Designing a nanobody against a bacterial SprT-like protein

The target is a bacterial protein containing an SprT-like domain. The site considered here combines the helix at its N-terminus with a nearby loop and the helix that follows that loop. The binder is a nanobody, a single antibody domain with three variable loops, CDR1 to CDR3, on a supporting framework.

Target sequence: MTVKQIADELCLWQQIEKAVNTILTGESASVLLEKTGQIPIQKSSATRRLGAYVSMGEKPVCIRLQFAQEPDNLKQTFLHEVAHACDHLSRKKGYQSYQRAHGSSWKIWAKELGISPQCRGESPAVRQLHQKRLKLVAVCQKCGAEFHRVRRLNRNRSYTHNRCGGKIQPTNLHKT

Starting nanobody: EVQLVESGGGLVQAGGSLRLSCVASGIGANLNPMAWYRQPPGNERDWVATIVLSVAAYADSVKGRFTVSRDNAKNTLYLQMNSLEPEDTATYYCWDMVRNIWGQGTLVTVSS

Computed backbone of the complex, before any changes:
Amino acid sequence: MTVKQIADELCLWQQIEKAVNTILTGESASVLLEKTGQIPIQKSSATRRLGAYVSMGEKPVCIRLQFAQEPDNLKQTFLHEVAHACDHLSRKKGYQSYQRAHGSSWKIWAKELGISPQCRGESPAVRQLHQKRLKLVAVCQKCGAEFHRVRRLNRNRSYTHNRCGGKIQPTNLHKT
Amino acid sequence: EVQLVESGGGLVQAGGSLRLSCVASGIGANLNPMAWYRQPPGNERDWVATIVLSVAAYADSVKGRFTVSRDNAKNTLYLQMNSLEPEDTATYYCWDMVRNIWGQGTLVTVSS
């Protein structure tokens, strides 16, 4: 499984070609596209770092990719590692080894590939979006306990706080 | 124009199994990278599973119970759902990641 195969499947190869042809010209662009497209993709089980570009000296080894991500995050993670590959492989011979991952040259590739310079994990972001939707929907009249839900309680039902036996009072409607 | 049509939903008891199908039809239809999403009643769509080339990936909530597969000769994507729980009750949608098109959905109801 290669970068070219994944990019074709995700319909991202034209986007990669455009980025490479914007930054490089002629034979240099063609050589980079061929080298980048041949990079192996390895399935990763990592839970923290969802993608990695692996190299040895001037040679690419692989891209490790965690496929257990929402599709849009998967595309972003894939392009993020392609940016590292392009940054690494576009250096002239005689340059020092590959620079730090998110330096200025990487950011040029990231911009042309249409990705954010920041990469985010999928599972924590989904949980944060759920928490941002929580709102105060009720308060226990006896103990003052607060109830936070995504959805309002039914105003036509009575609710009792199991812990203290108090009546739970729904709050006013809140537009978001 | 290509259309996606889900089928195989229905009412099932907890612990049961269902197999969903998603057929791609129309002139030039073929399977692309596909995903399954589900929308529980009154909630937003949640990602369930993705298949890209030969690699299947799953949301934590369904891992080990659900299996995504495809048959390219039939332009059909499958979702095998085992050990169903009431929390799996939702309308299930297939999504073509390339064409950015959705099926109409198939309802799965899991009773306790």
């Amino acid at each position: 499984m290669t970068v070219k195969q994944i990019a074709d499947e995700l319909c991202l190869w034209q986007q990669i070609e455009k980025a490479v042809n914007t930054i490089l010209t002629g034979e240099s662009a063609s050589v980079l596209l061929e080298k980048t497209g041949q990079i192996p993709i390895q399935k990763s089980s990592a839970t923290r770092r969802l993608g990695a570009y692996v190299s040895m000296g001037e040679k690419p080894v692989c891209i490790r990719l965690q496929f257990a991500q929402e599709p849009d995050n998967l595309k972003q993670t894939f392009l993020h590692e392609v940016a590292h590959a392009c940054d690494h492989l576009s250096r002239k011979k005689g340059y020092q080894s590959y620079q730090r991952a998110h330096g200025s040259s990487w950011k040029i590739w990231a911009k042309e590939l249409g990705i954010s310079p920041q990469c985010r994990g999928e599972s924590p972001a989904v949980r944060q979006l759920h928490q941002k939707r929580l709102k105060l929907v009720a308060v226990c009249q006896k103990c003052g306990a607060e109830f936070h839900r995504v959805r309002r309680l039914n105003r036509n039902r009575s609710y009792t706080h199991n812990r203290c036996g108090g009546k739970i009072q729904p709050t006013n409607l809140h537009k978001t | 124009e290509v259309q996606l049509v889900e089928s195989g939903g229905g009412l099932v008891q907890a612990g049961g199994s269902l197999r969903l199908s998603c057929v791609a039809s129309g002139i030039g239809a073929n399977l692309n990278p596909m995903a399954w999403y589900r929308q529980p009643p009154g909630n937003e769509r949640d990602w369930v599973a993705t298949i890209v080339l030969s690699v299947a990936a799953y949301a934590d909530s369904v891992k080990g119970r659900f299996t995504v597969s495809r048959d390219n000769a039939k332009n059909t994507l499958y979702l095998q759902m085992n050990s169903l729980e009431p929390e799996d009750t939702a309308t299930y949608y297939c999504w073509d990641m390339v064409r950015n098109i959705w099926g109409q959905g198939t309802l799965v109801t899991v009773s306790s």

All structures and binding outcomes here are computed predictions, and none has been measured. Residues are numbered sequentially along each chain, without an antibody numbering scheme.

In the starting model, binder Pro33 and Val52 rest against target Glu9 and Leu10, while binder Leu53 lies along target Met1, Gln5, Ile6 and Glu9. Binder Val55 and Ala57 flank target Phe67. Target Pro71 is surrounded by binder Tyr37, Trp47, Trp95 and Met97. Every substitution below is in the nanobody. Each mutant is compared with the working design, the best sequence so far, and replaces it only if predicted to improve on it.

Val52Asn + Tyr58Phe likely disfavors complex formation. Val52 sits against target Glu9 and Leu10, whereas Tyr58 only grazes target Ala68. The mutant cannot be placed reliably on the target, so its contacts are unknown. A polar amide beside Leu10 is a plausible problem, but its effect cannot be separated from the loss of the tyrosine hydroxyl.

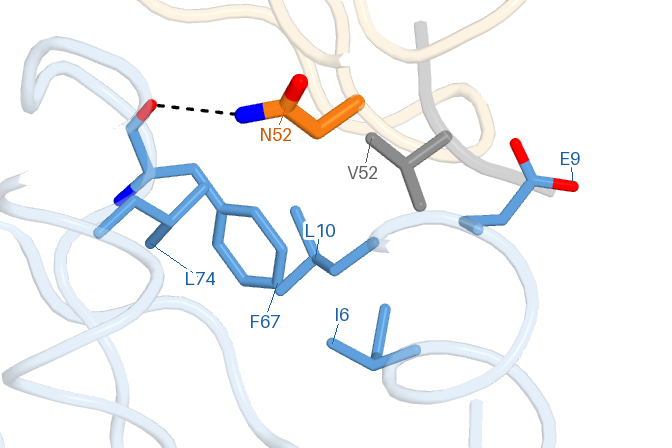
Val52Asn near target Glu9, Leu10 and Phe67, with the old side chain gray, the new one orange and target residues blue. In every panel, a dashed line is a polar contact in that particular model; some don't hold up in repeat predictions, and the text doesn't count them.

The sequence containing Pro33Glu is predicted to bind the target far more loosely. Pro33, in CDR1, offers a rigid, nonpolar ring to target Glu9 and Leu10, and the mutant has no dependable bound structure. Glutamate probably brings a negative charge too close to Glu9, and it also removes proline's restraint on the backbone.

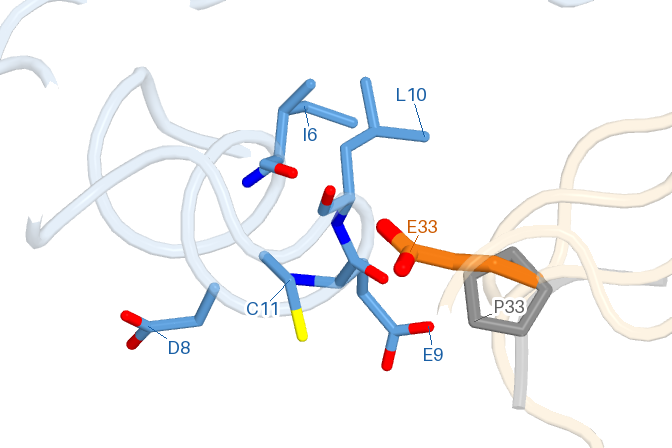
Pro33Glu, overlaid on the earlier binding pose, beside target Asp8, Glu9 and Leu10.

Val55Glu: a worse binder in the prediction. Val55, in CDR2, touches target Met1, Lys43 and Phe67. Glutamate could in principle pair with the lysine, but no convincing complex emerges. The cost of placing a charge against methionine and phenylalanine may outweigh that attraction.

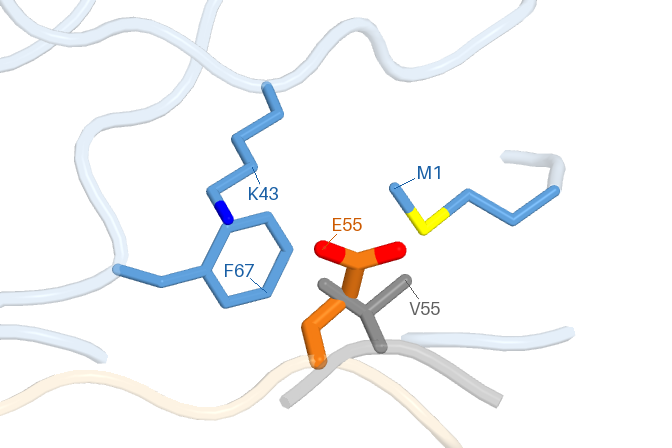
Val55Glu among target Met1, Lys43 and Phe67.

Thr50Val + Leu53Phe likely weakens the association. Thr50 has only marginal contact with target Gln69 and Pro71, while Leu53 fits closely along the N-terminal helix. The mutant's position on the target is uncertain. A broad aromatic ring may fit that helix poorly, although either substitution could be responsible.

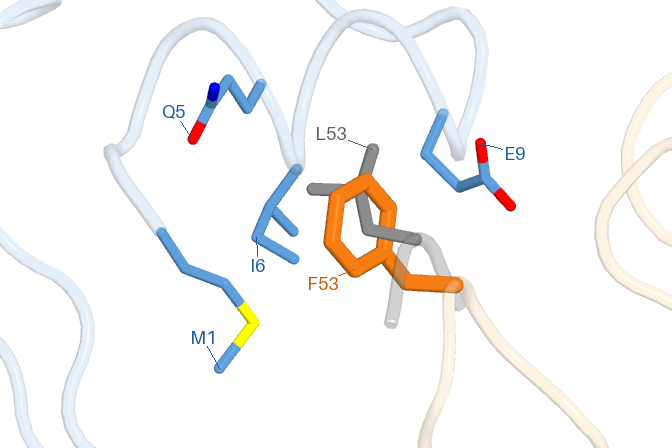
Leu53Phe beside target Met1, Gln5, Ile6 and Glu9.

The sequence containing Met97Leu is predicted to bind more tightly, and it becomes the working design. Both residues at this CDR3 position lean on target Pro71 and make a backbone hydrogen bond to target Lys75. The contacts therefore do not explain the gain. Leucine is branched and less flexible, so it may give up less freedom on binding.

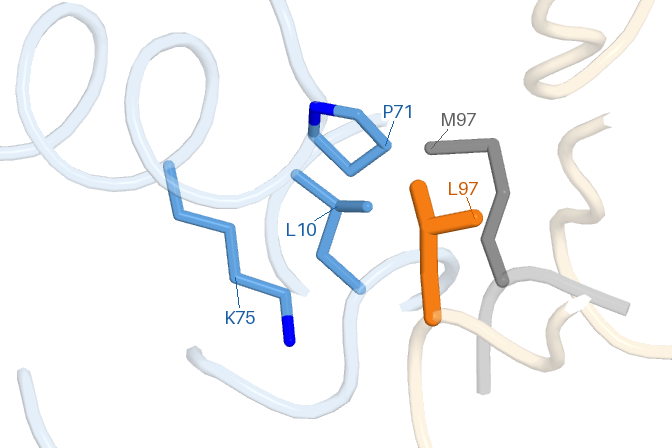
Met97Leu near target Leu10, Pro71 and Lys75.

Val55Thr gives a worse predicted binder. Threonine keeps valine's contacts with target Lys43 and Phe67 but loses the one with Met1. The two side chains have nearly the same shape, with a hydroxyl in place of a methyl. Together with the glutamate result, this suggests that position 55 prefers a nonpolar surface.

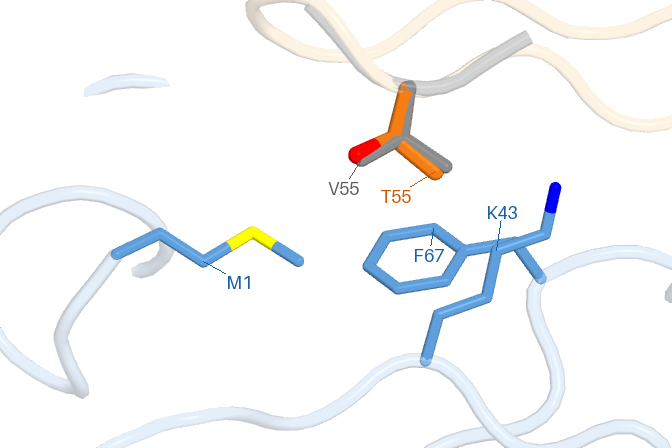
Val55Thr beside target Met1, Lys43 and Phe67, with the earlier binder overlaid on the new pose.

Leu53Glu likely disfavors complex formation strongly. In the working design, Leu53 covers target Met1, Gln5, Ile6 and Glu9, and also has a backbone hydrogen bond with Glu9. No trustworthy pose is found for the mutant. Glutamate probably does double harm, removing hydrophobic cover from Met1 and Ile6 while repelling Glu9.

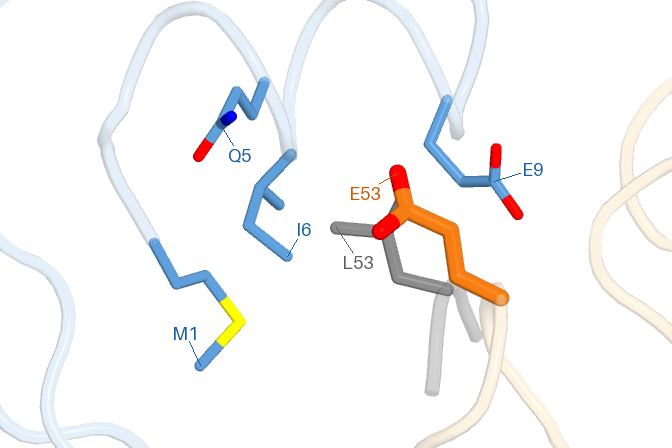
Leu53Glu, overlaid on the earlier pose, against target Met1, Gln5, Ile6 and Glu9.

The sequence containing Asn32Lys is expected to hold the target more tightly and is carried forward. Asn32 has no consistent partner, but the longer, positively charged lysine forms a salt bridge with target Glu9. Elsewhere, binder Val52 gains contact with target Phe67, and binder Trp47 loses contact with target Pro71. The charge pairing is the simplest explanation, and it fits the poor predictions for acidic residues near Glu9.

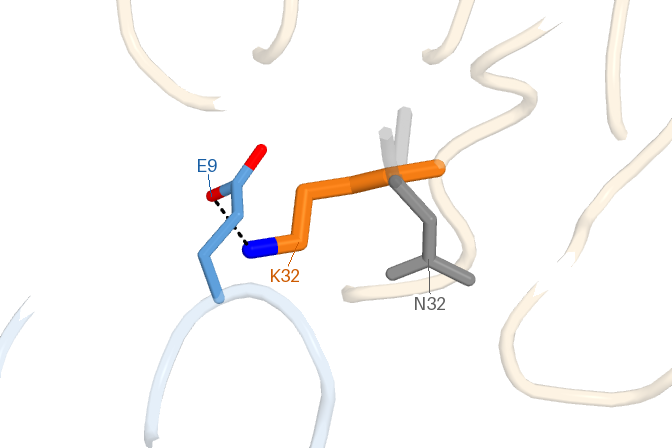
Asn32Lys beside target Glu9.

Val55Ile: no appreciable change in predicted binding. Isoleucine touches the same target residues as valine, Met1, Lys43 and Phe67, and binder Val52 picks up contact with target Glu9. The position seems to accept extra hydrocarbon without profiting from it, so the working design keeps valine.

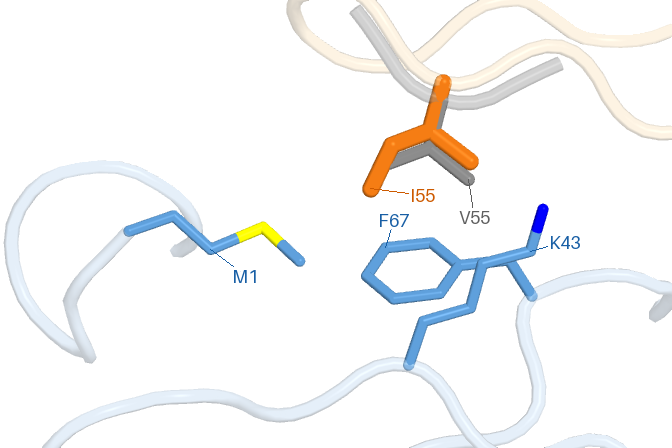
Val55Ile among target Met1, Lys43 and Phe67.

Lys32Arg likely leaves complex formation about the same. Arginine preserves the salt bridge to target Glu9 and also lies against that residue. The positive charge appears to matter more than which side chain delivers it. Lysine stays.

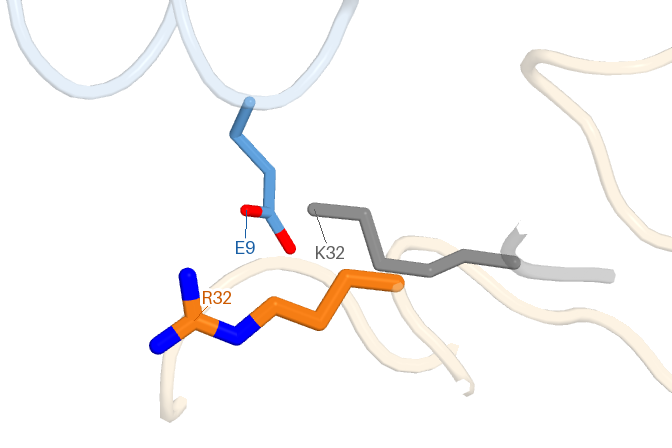
Lys32Arg beside target Glu9.

The sequence containing Val52Ile + Val55Ile is predicted to bind more tightly, and both substitutions enter the working design. Position 52 trades contacts with target Leu10 and Phe67 for one with Glu9. Position 55 keeps target Met1 and Phe67 but leaves Lys43. Binder Trp47 regains target Pro71, while binder Leu53 loses target Met1 and its backbone hydrogen bond with Glu9. Because Val55Ile alone makes little difference, the gain probably comes from Ile52, by itself or in concert with Ile55. Its extra carbon may improve the fit against the helix.

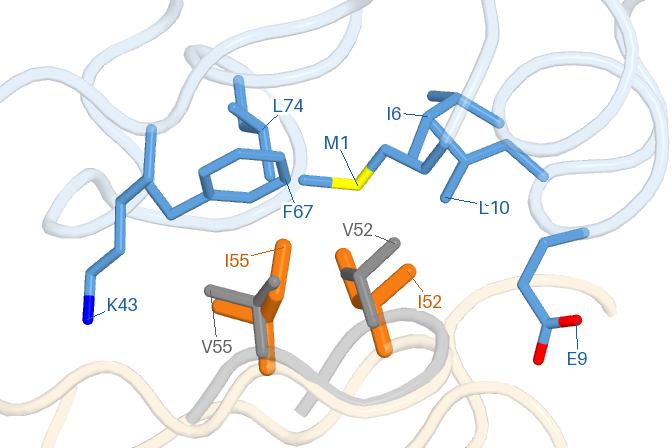
Val52Ile + Val55Ile near target Met1, Ile6, Glu9, Leu10, Lys43 and Phe67.

Ala57Leu: a better binder by prediction, and the new working design. Alanine touches target Phe67 and Ala68, whereas leucine spans Phe67 and Lys43, whose long stem can serve as a nonpolar surface. The nanobody also shifts on the target. Its framework Tyr37 leaves target Pro71, hydrogen bonds to the backbone of Ala68 and Gln69, and meets Ala125, while binder Trp47 leaves target Gln69 and Glu70. The benefit may come from this reseating as well as from the larger side chain.

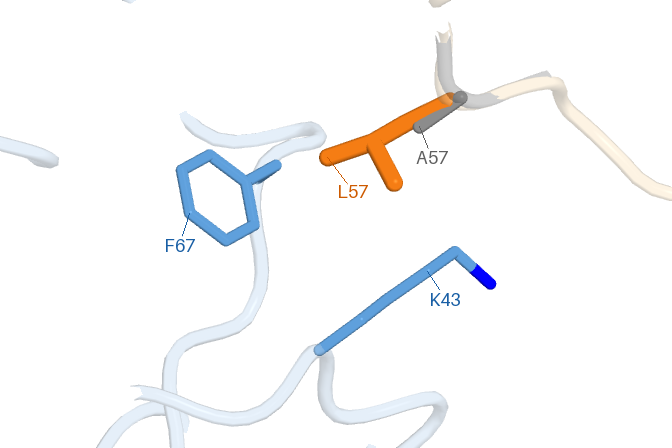
Ala57Leu beside target Lys43 and Phe67, with the earlier binder overlaid on the new pose.

Leu53Phe + Asn100Asp likely hinders complex formation severely. In the working design, Leu53 again has its full set of contacts along the N-terminal helix. Asn100, in CDR3, touches target Pro71 and hydrogen bonds to target Asp72. The mutant yields no reliable complex. Aspartate would face a like charge and phenylalanine may crowd the helix, but neither is tested alone.

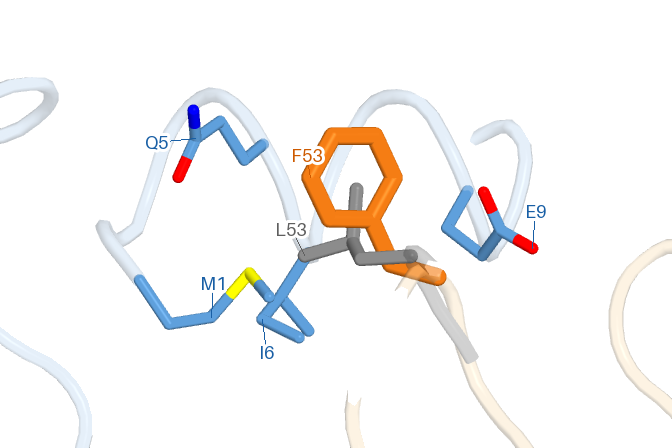
Leu53Phe against target Met1, Gln5, Ile6 and Glu9.

The sequence containing Leu53Pro + Val98Lys is predicted to bind much more loosely. Proline retains only the contact with target Glu9, losing Met1, Gln5, Ile6 and the backbone hydrogen bond, which its lack of an amide hydrogen could explain. Lys98 still touches target Cys11 but gives up valine's contact with Leu10 and its backbone hydrogen bond to Lys75. The pose shifts, and binder Tyr37 returns to target Pro71 at the expense of its hydrogen bonds to the loop. Both positions lose contacts, so the damage cannot be assigned to one.

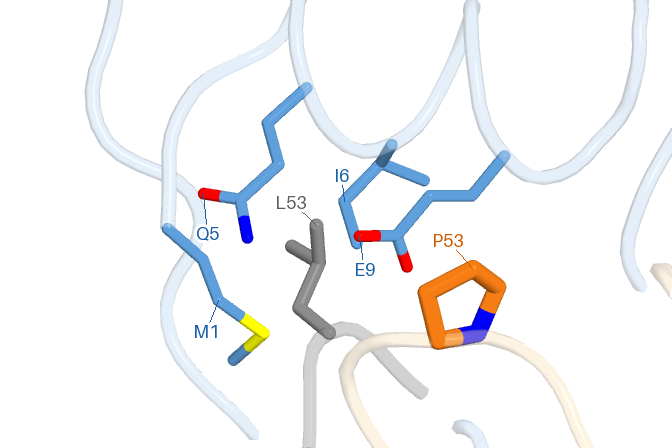
Leu53Pro beside target Met1, Gln5, Ile6 and Glu9.

Leu97Met gives a far worse predicted binder. Leu97 now bridges target Leu10 and Pro71. Methionine keeps Pro71 and the backbone hydrogen bond to Lys75 but misses Leu10. The nanobody moves, and its Tyr37 loses target Ala68, Gln69 and Ala125. Leucine's branched end may help hold the whole binder in this orientation.

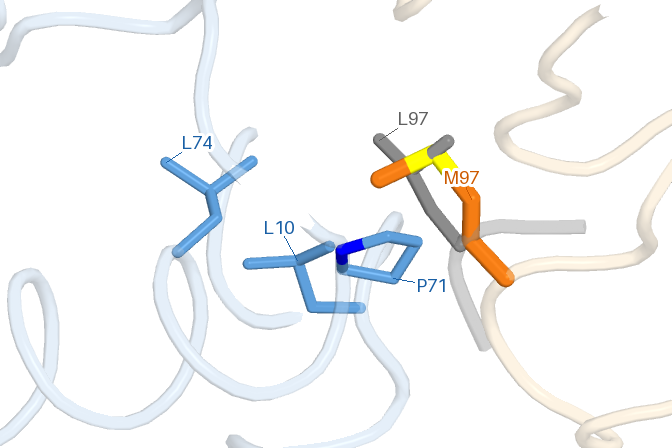
Leu97Met near target Leu10, Pro71 and Leu74.

Ile52Val likely disfavors complex formation to a large degree. Ile52 now nestles against target Ile6 and Glu9, and with valine there is no credible bound arrangement. Valine is tolerated in the earlier designs, so the current pose seems to depend on isoleucine's extra reach. This reversal also supports a role for Ile52 in the earlier double substitution.

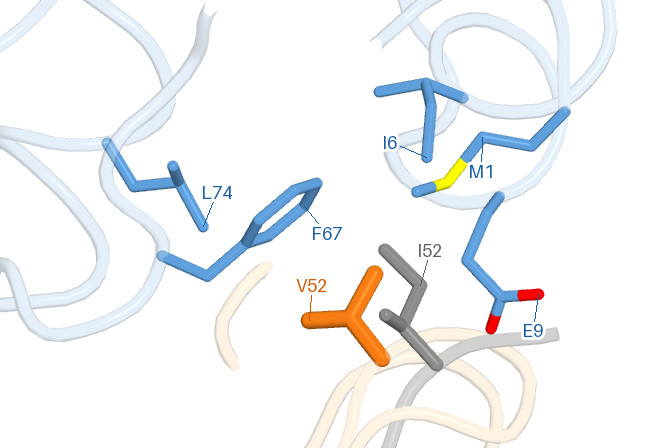
Ile52Val near target Ile6, Glu9 and Phe67.

The sequence containing Leu57Gln is expected to bind far more weakly. Glutamine exchanges leucine's packing against target Lys43 and Phe67 for hydrogen bonds to target Gln66 and the backbone of Ser44 and Phe67. Binder Thr50 and Ile55 gain contacts too, but binder Tyr37 loses its hydrogen bonds to the target loop. New hydrogen bonds need not help, since polar groups must shed water to form them, and here they apparently fail to replace what is lost.

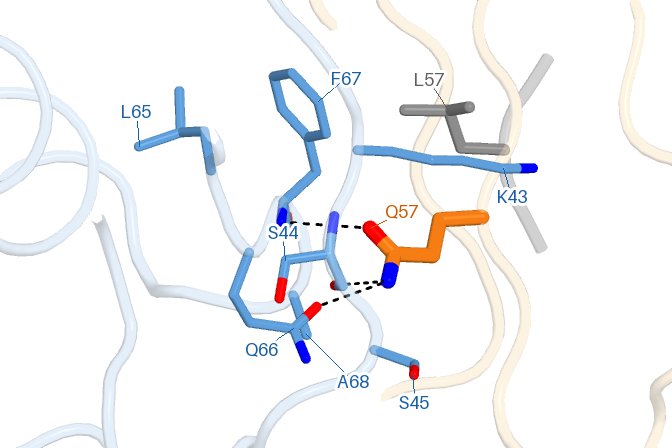
Leu57Gln among target Lys43, Ser44, Gln66 and Phe67.

Leu97Arg: a much worse binder in the prediction. Leucine fills the space between target Leu10 and Pro71, and the arginine mutant cannot be positioned with confidence. A long, charged side chain probably suits that nonpolar space poorly, especially with the positive charge of target Lys75 nearby.

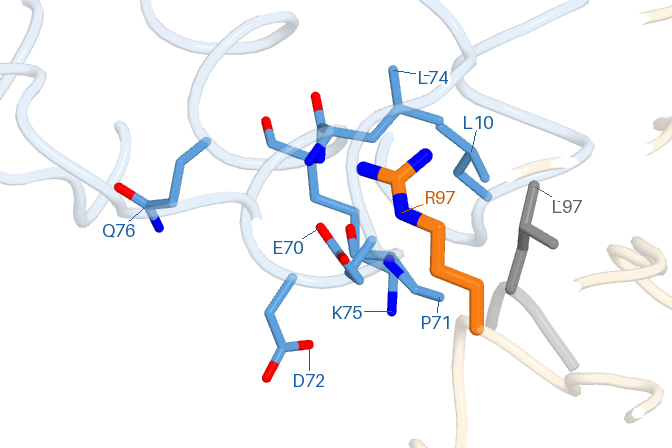
Leu97Arg, overlaid on the earlier pose, near target Leu10, Pro71 and Lys75.

The best design overall carries Asn32Lys + Val52Ile + Val55Ile + Ala57Leu + Met97Leu. It is predicted to bind far better than the starting nanobody, and its interface is modelled with confidence.

Final nanobody: EVQLVESGGGLVQAGGSLRLSCVASGIGANLKPMAWYRQPPGNERDWVATIILSIALYADSVKGRFTVSRDNAKNTLYLQMNSLEPEDTATYYCWDLVRNIWGQGTLVTVSS

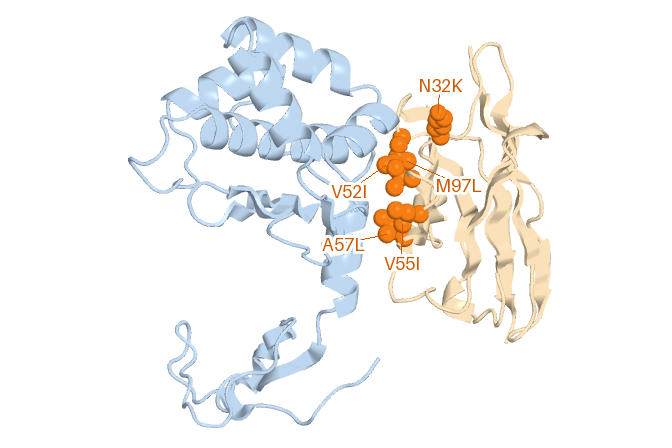
The final complex, with the target pale blue, the nanobody pale orange and the side chains that differ from the start as orange spheres.

The predictions favor a binder that meets this target with closely fitted aliphatic side chains. They favor Ile52 and Leu53 along target Ile6 and Glu9, valine or isoleucine at 55 beside target Met1, Leu57 across target Lys43 and Phe67, and Leu97 between target Leu10 and Pro71. Binder Pro33 is preferred to glutamate. Lysine or arginine at 32 suits target Glu9, although that salt bridge is not among the final model's steady contacts.

Around this core, binder Tyr37 hydrogen bonds to the target loop, binder Trp47 and Trp95 lie against target Phe67 and Pro71 respectively, and binder Val98 and Asn100 hydrogen bond to target Lys75 and Asp72. Framework Glu44, Arg45 and Asp46 form salt bridges with target Arg127, Glu70 and Lys132. None of these binder positions is varied alone, so their individual worth is unknown.

The predictions argue against acidic side chains facing target Glu9, against polar or charged residues at binder positions 55, 57 and 97, and against returning to Val52 or Met97 in the final pose. Phenylalanine and proline at 53 also look unfavorable, though each appears only alongside another substitution.